Scientist: What surface does this nanobody cover on its target, an ImmA/IrrE family metallo-endopeptidase from Microbacteriaceae?

The target sequence: MLELLRLASERGVTVHACHLPGDMLGCYEPGAERIWFDLRLTPHERRSVIAHELGHHHYGHRESTPRNERLANRYAARLLIDPEEYAQAERLYSEAEAIADELRVTVKIIESYRTLCLGPESMLRSA

The starting nanobody: QVQLQESGGGLVQAGGSLRLSCAASGRSFDIIDMGWFRQAPGKEREFVAAINFLRRSTKYVDSVKGRFTISRDNSKNTVYLEMNSLKPEDTAVYYCGASIWNLKRPENPAAYQYWGQGTQVTVSS

The two are predicted to dock like this:
Amino acid sequence: MLELLRLASERGVTVHACHLPGDMLGCYEPGAERIWFDLRLTPHERRSVIAHELGHHHYGHRESTPRNERLANRYAARLLIDPEEYAQAERLYSEAEAIADELRVTVKIIESYRTLCLGPESMLRSA
Amino acid sequence: QVQLQESGGGLVQAGGSLRLSCAASGRSFDIIDMGWFRQAPGKEREFVAAINFLRRSTKYVDSVKGRFTISRDNSKNTVYLEMNSLKPEDTAVYYCGASIWNLKRPENPAAYQYWGQGTQVTVSS
């Protein structure tokens, strides 16, 4: 958590907590350079959401296209998952939920790691 | 996509100092970890030091603690290895490695996706 907030600060991005509408977990405001996360998030969810929104900032995304979401998810997985730790957790657990708990991330991050970092899309180019 | 260029190697007397540089170019803004490794003839590549840009943390092999310092510049494109109190056993080709992953065990060379060509450091007795 602290390292993600420090990264945001270094990049001129402010991070804010609020009650977001509906089921929204987080958002990134391009131009204003702001990240919002929902106050109801668990610690694992907060880390994962902030890392995802930092991905949108990192790539300069202005809209939430399917490609932009995949790039942001891959970026978040790279920030949050050490491949060696993942390999060790996978030897102990087969289910994404158990691995996510072990690595202190969301299931979405584990699924993103599996599909975007280990699979065919591991060659996805950001620029 | 990322190119690494080491510089600053050379010949120095025991007890002397050198400063190595590793400049990253290309799509280098994705890099989270950088490390220095070294290889003497007939030996395996050995971890020396690493710096994590996210955690702002460093790690050193025990044999260089207190003598070597890894740092990076404000642009985040260049990493340095300041080597003081050099010994003949520090003689090796020094390699810079870079990783796009947030490494918890930066001493493992397999975790790095990009490598420089190396710079020779020779410490005479």
């Amino acid at each position: 958590m602290l390292e993600l907030l420090r990264l945001a600060s270094e990049r001129g991005v402010t991070v804010h907590a609020c009650h977001l509408p509906g089921d929204m977990l987080g958002c990134y405001e391009p131009g204003a350079e702001r990240i919002w996360f929902d106050l109801r998030l668990t610690p694992h969810e907060r880390r994962s959401v902030i890392a995802h929104e930092l991905g949108h900032h990192h790539y300069g995304h202005r809209e939430s296209t399917p490609r932009n979401e995949r790039l942001a998810n891959r970026y978040a997985a790279r920030l949050l998952i050490d491949p060696e730790e993942y390999a060790q957790a996978e030897r102990l657990y087969s289910e994404a939920e158990a691995i996510a708990d072990e690595l202190r991330v969301t299931v979405k991050i584990i699924e993103s790691y599996r599909t975007l970092c280990l699979g065919p899309e591991s060659m996805l180019r950001s620029a | 996509q990322v190119q690494l260029q080491e510089s600053g190697g050379g010949l120095v007397q025991a007890g002397g100092s050198l400063r190595l540089s590793c400049a990253a170019s290309g799509r280098s803004f994705d890099i989270i970890d950088m490390g220095w490794f070294r290889q003497a003839p007939g030996k395996e590549r050995e971890f020396v030091a690493a710096i994590n840009f996210l955690r702002r943390s460093t790690k050193y092999v025990d044999s260089v603690k207190g003598r070597f310092t890894i740092s990076r510049d404000n642009s985040k494109n260049t990493v340095y290895l300041e080597m003081n109190s050099l010994k003949p056993e520090d003689t090796a080709v020094y390699y810079c490695g870079a990783s796009i992953w947030n490494l918890k065990r930066p001493e493992n060379p397999a975790a790095y996706q990009y490598w420089g060509q190396g710079t020779q450091v020779t410490v005479s007795s």

Colleague: A mostly helical patch, running from Glu3 and Leu7 past Arg78 and Leu79 to the acidic Asp82, Glu84 and Glu85. Numbering is sequential along each chain, without an antibody scheme. All structures and outcomes here come from computation, not measurement.

Scientist: Round one mutates the binder's CDR3 with W101I+N102F. Trp101 rests against target Arg78, Pro83, Tyr113 and Cys117, while Asn102 hydrogen-bonds to the backbone of Arg78 and Leu79. Is predicted binding impaired?

Colleague: Yes, and no reliable pose emerges. Losing the broad indole or adding a bulky phenyl ring could each be responsible.

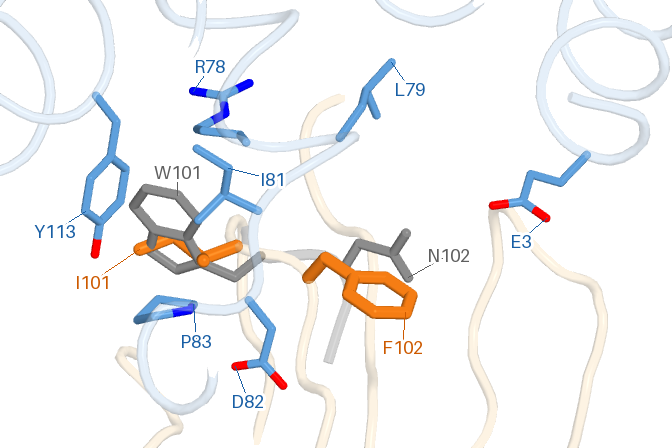
W101I+N102F near target Arg78, Leu79, Pro83 and Tyr113, with old side chains gray, new ones orange and target residues blue. These views use one predicted model apiece and draw its polar contacts as dashes; a bond that most other predictions lack is treated as absent in the text.

Scientist: Give a verdict on D30R+K104N: tighter, looser or the same? Asp30 in CDR1 forms a salt bridge with target Arg78, and Lys104 in CDR3 forms one with Glu85.

Colleague: Predicted looser, with uncertain placement. Both mutations remove a complementary charge, and Arg30 might repel Arg78, but their effects can't be separated.

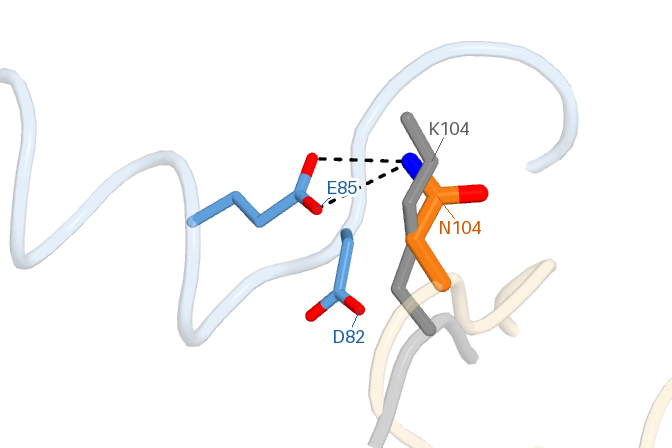
K104N beside target Asp82 and Glu85.

Scientist: Would you expect I32T to destabilise the complex? Ile32 in CDR1 only grazes target Arg78 and Leu79.

Colleague: Yes, it's likely destabilised, and the binder finds no convincing position. Such light contact hardly explains that; perhaps isoleucine's hydrophobic bulk supports the loop.

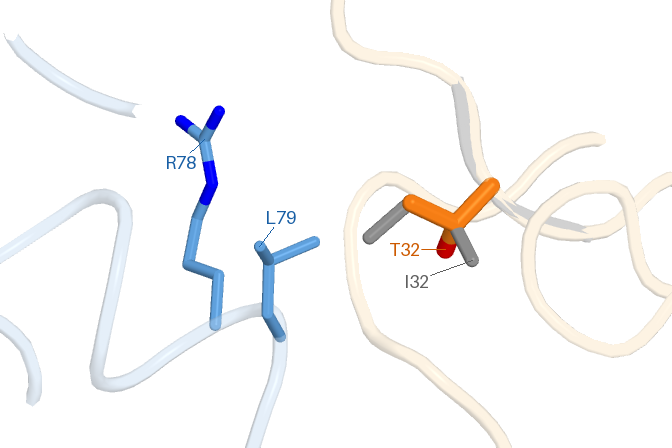
I32T beside target Arg78 and Leu79.

Scientist: Does D30G impair predicted binding? Besides pairing with target Arg78, Asp30 hydrogen-bonds to His58.

Colleague: It does, leaving no dependable pose. Glycine removes the carboxylate and adds flexibility. With arginine also disfavoured in its pair, I infer that the negative charge matters.

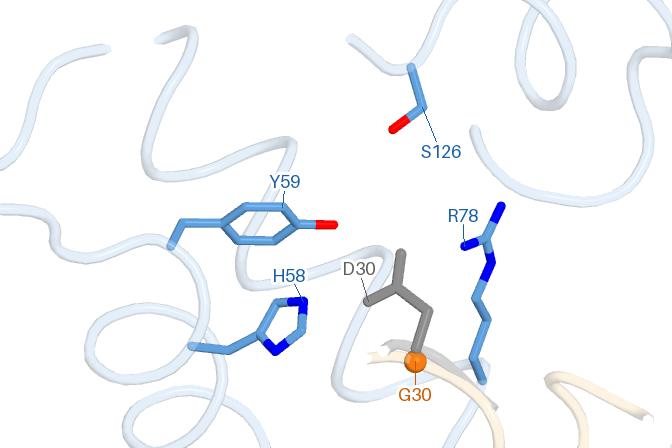
D30G near target His58, Tyr59 and Arg78.

Scientist: Your verdict on F29S+L54V? Phe29 in CDR1 leans on target His58, and Leu54 in CDR2 on Glu3 and Leu7.

Colleague: Predicted tighter, so this becomes the running best. Ser29 just brushes His58, and Val54 stays against Glu3. The backbones of binder Asp30 and Ile100 gain hydrogen bonds to Arg78, though binder Asn108 loses its bond to Glu84. Smaller side chains may let the loops settle closer, but neither mutation can be credited alone.

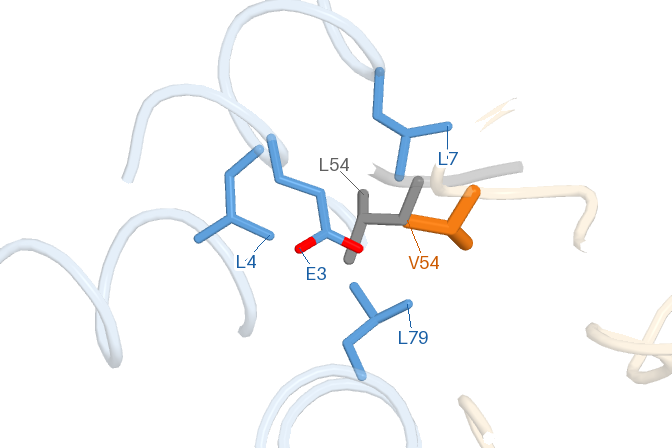
L54V near target Glu3, Leu7 and Leu79.

Scientist: Would I32V+R55Y destabilise that complex? Ile32 skims target Arg78 and Leu79, and Arg55 in CDR2 lies against Glu3.

Colleague: Yes, probably severely, and the pose is unresolved. Trimming Ile32 could weaken the loop, or tyrosine could fit poorly; the pair doesn't tell us which.

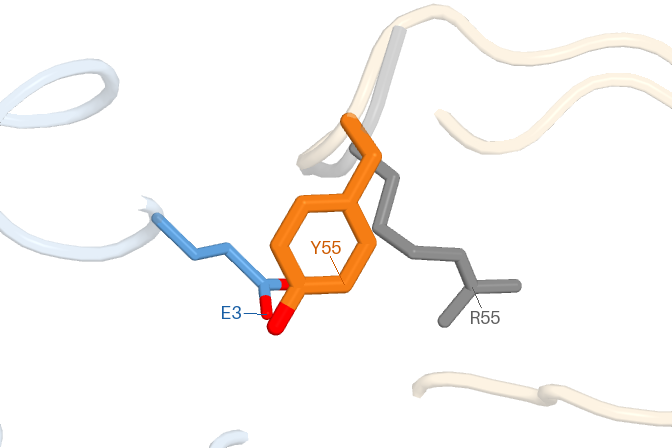
R55Y beside target Glu3.

Scientist: Tyr112 in CDR3 has no consistent contact with the target. Is predicted binding impaired by Y112W?

Colleague: Yes, and there's no trustworthy pose. Target contacts don't explain it, although the larger ring might disturb the nanobody's own packing.

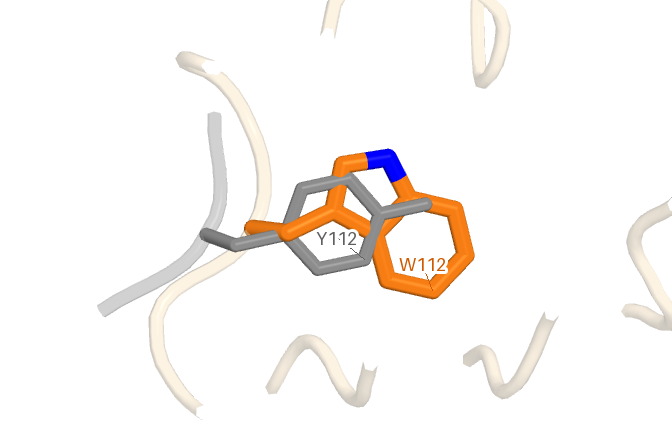
Y112W, with no target residue close enough to be drawn.

Scientist: Tighter, looser or the same for V54A? Val54 sits against target Glu3.

Colleague: Looser, by prediction. Ala54 only brushes Glu3, Arg6, Leu7 and Leu79, and binder Asp30 loses its salt bridge, backbone hydrogen bond and packing with Arg78. Alanine seems too small to seat this side of the binder.

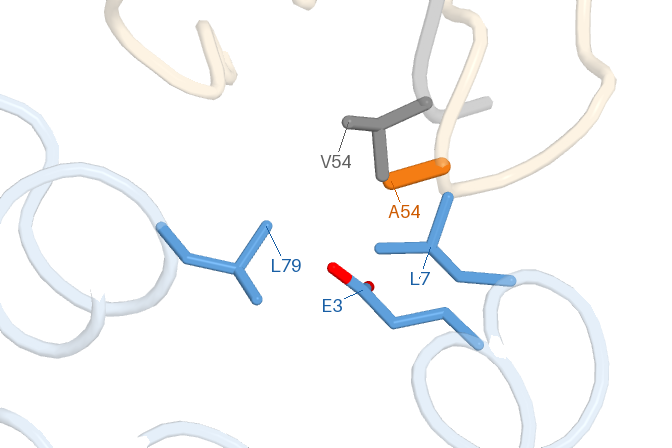
V54A near target Glu3, Leu7 and Leu79.

Scientist: Would you expect N102V to destabilise the complex? In the running best, Asn102 hydrogen-bonds to target Glu3 and to the backbone of Arg78 and Leu79.

Colleague: No, stability likely stays about the same, so Asn102 is retained. Valine keeps the backbone bond to Arg78 and nestles against Leu79, Leu80, Ile81 and Asp82. Binder Arg55 gains a salt bridge to Glu3, and Trp101 reaches Ala77. These gains may offset the lost side-chain hydrogen bonds.

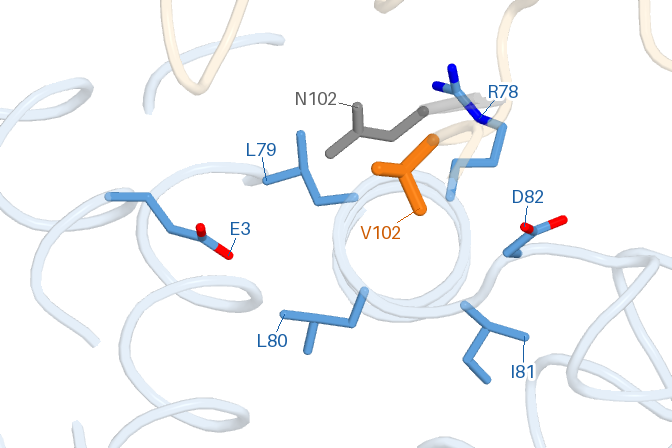
N102V near target Arg78, Leu79, Leu80, Ile81 and Asp82.

Scientist: Does N102R, replacing that same asparagine beside target Arg78 and Leu79, impair predicted binding?

Colleague: Yes, greatly, and no credible pose remains. Arginine is probably too long for a site that accepts asparagine or valine, and it brings positive charge near Arg78.

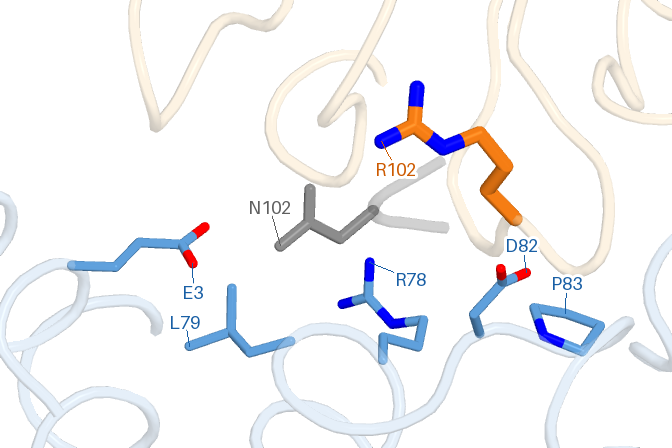
N102R near target Glu3, Arg78, Leu79 and Asp82.

Scientist: What's the verdict on A111L? Ala111 in CDR3 makes no lasting target contact.

Colleague: Predicted tighter, giving a new running best. Leu111 reaches target Glu84, binder Asn108 regains its hydrogen bond to that glutamate, and binder Lys104 settles against Asp82. Leucine plausibly covers the hydrocarbon part of Glu84 and steadies the loop.

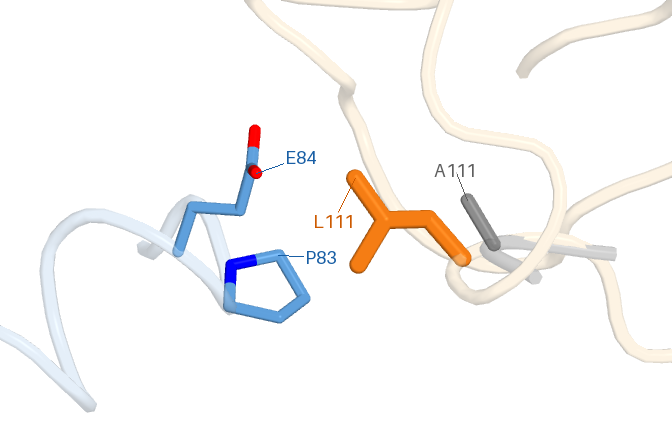
A111L beside target Pro83 and Glu84.

Scientist: Would I32P+V54I destabilise the complex? Ile32 now rests on target Arg78, and Val54 on Leu7 and Leu79.

Colleague: Yes, a large destabilisation is predicted. Pro32 has no stable target contact, and Ile54 keeps only Leu79. Binder Asp30 loses its hold on Arg78, while binder Arg56 approaches the like-charged Arg6. Proline may distort CDR1, though isoleucine could contribute too.

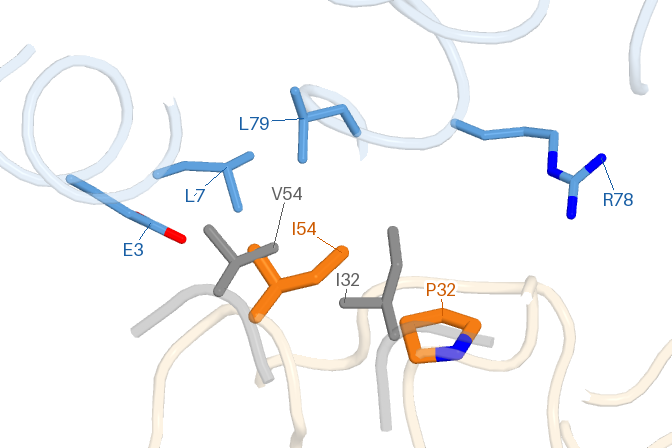
I32P+V54I near target Leu7, Arg78 and Leu79.

Scientist: Asn108 in CDR3 hydrogen-bonds to target Glu84. Is predicted binding impaired by N108I?

Colleague: Heavily, with no clear placement. Isoleucine's side chain can't donate that bond. Yet an earlier design improved while losing it, so a branched hydrophobic residue may also upset the loop's shape.

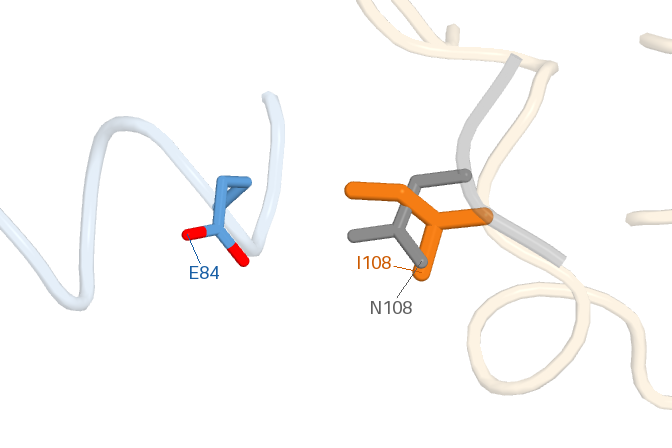
N108I beside target Glu84.

Scientist: Your verdict on N102D? Asn102 still bonds to the backbone of target Arg78 and Leu79.

Colleague: Predicted much looser, without a reliable pose. Aspartate matches asparagine in size, and valine manages without side-chain hydrogen bonds, so I suspect the charge, placed near Leu79's carbonyl and Glu3.

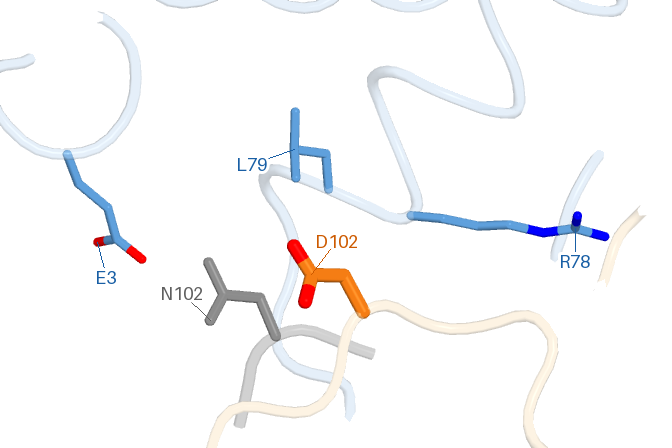
N102D near target Glu3, Arg78 and Leu79.

Scientist: Would you expect I32Y+R105K to destabilise the complex? Ile32 contacts target Arg78, while Arg105 in CDR3 only just reaches Glu84 here.

Colleague: Yes, likely by a lot, and the binder's position is uncertain. Lysine keeps the charge, so crowding by tyrosine is my guess, but neither mutation is tested alone.

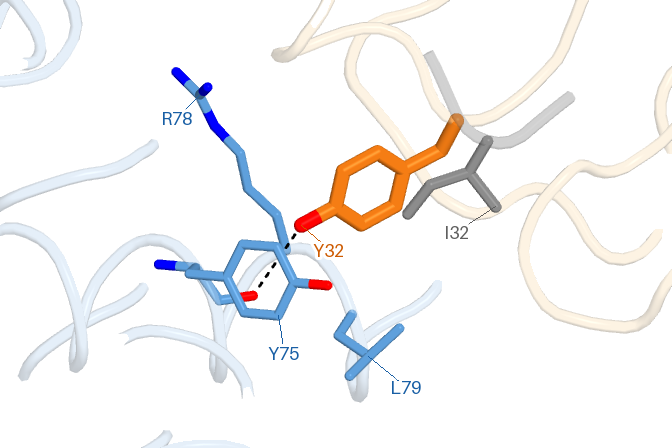
I32Y near target Tyr75, Arg78 and Leu79.

Scientist: Does R55F impair predicted binding? Arg55 lies against target Glu3.

Colleague: Not at all; it's enhanced, and this becomes the running best. Phe55 covers Glu3 and Leu7, and binder Leu103 gains contact with Pro83. The ring probably suits this partly hydrophobic helix face better than a charge does. That casts suspicion on I32V in the earlier pair, although tyrosine's hydroxyl could also matter.

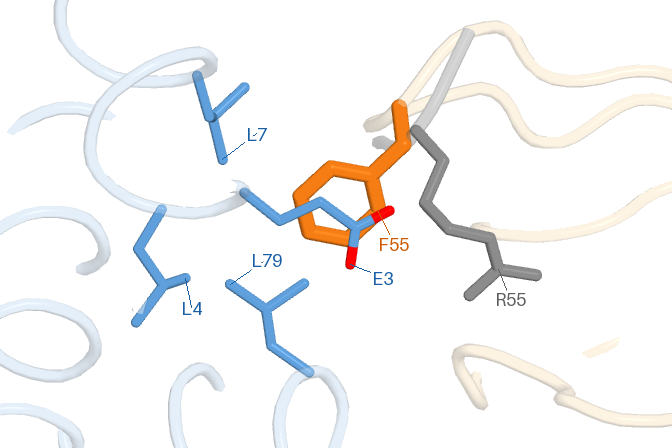
R55F near target Glu3, Leu4, Leu7 and Leu79.

Scientist: Tighter, looser or the same for F55S+L111A? Phe55 touches target Glu3 and Leu7, and Leu111 touches Glu84.

Colleague: Far looser, as modelled. The pose shifts, Ser55 keeps only Glu3, and Ala111 loses contact. Binder Val54 picks up Glu3, but Trp101 leaves target Leu116 and Leu103 leaves Pro83. Removing hydrophobic support on both sides likely unseats the binder.

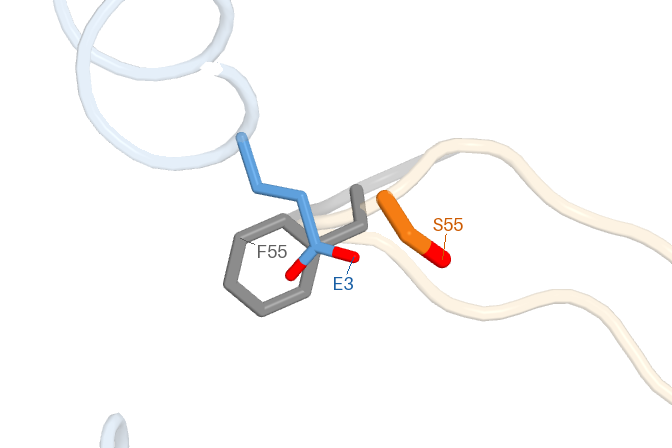
F55S beside target Glu3.

Scientist: Would N102F by itself destabilise the complex? Asn102 remains tucked against target Arg78 and Leu79.

Colleague: Yes, probably greatly, with no convincing pose. As with arginine, bulk is the likely problem. This mutation could account for round one's result, leaving the effect of W101I unknown.

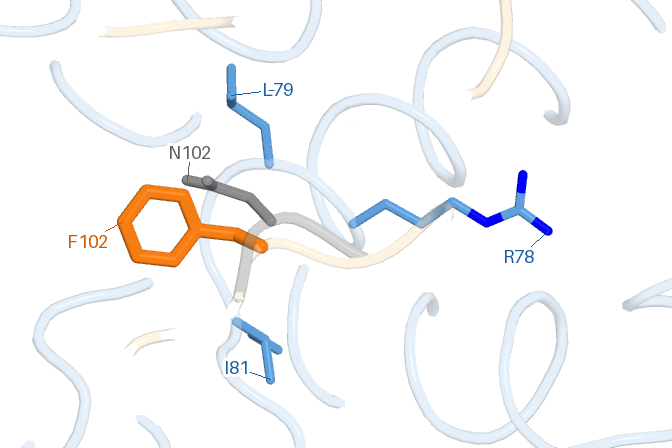
N102F near target Arg78, Leu79 and Ile81.

Scientist: Which design comes out best overall?

Colleague: The one carrying F29S+L54V+R55F+A111L. Its predicted binding is far better than the start's, though the modelled interface is only moderately confident.

Its sequence: QVQLQESGGGLVQAGGSLRLSCAASGRSSDIIDMGWFRQAPGKEREFVAAINFVFRSTKYVDSVKGRFTISRDNSKNTVYLEMNSLKPEDTAVYYCGASIWNLKRPENPALYQYWGQGTQVTVSS

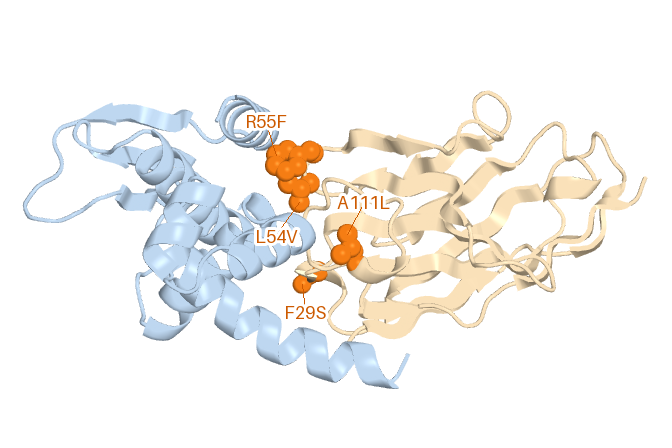
The whole final complex, with the target pale blue, the binder pale orange and side chains that differ from the start as orange spheres.

Scientist: So what does this target want from a binder?

Colleague: The predictions favour a firm hold on target Arg78, through an acidic residue at binder position 30, isoleucine at 32 and backbone hydrogen bonds from 30, 100 and 102. Position 102 needs a compact, neutral side chain such as asparagine or valine. Next to it, Trp101 spans target Arg78, Pro83, Tyr113 and Leu116.

Around target Glu3, Leu7 and Leu79, they favour hydrophobic cover from valine at binder position 54 and phenylalanine at 55. The target's acidic stretch is met by Lys104, Arg105 and the hydrogen-bond donor Asn108, with Leu111 against Glu84.

They disfavour bulk or charge at binder position 102, losing the acid at 30, shrinking 54 to alanine, and isoleucine at 108. Ile32 and Tyr112 also look best left alone, despite having little or no contact with the target.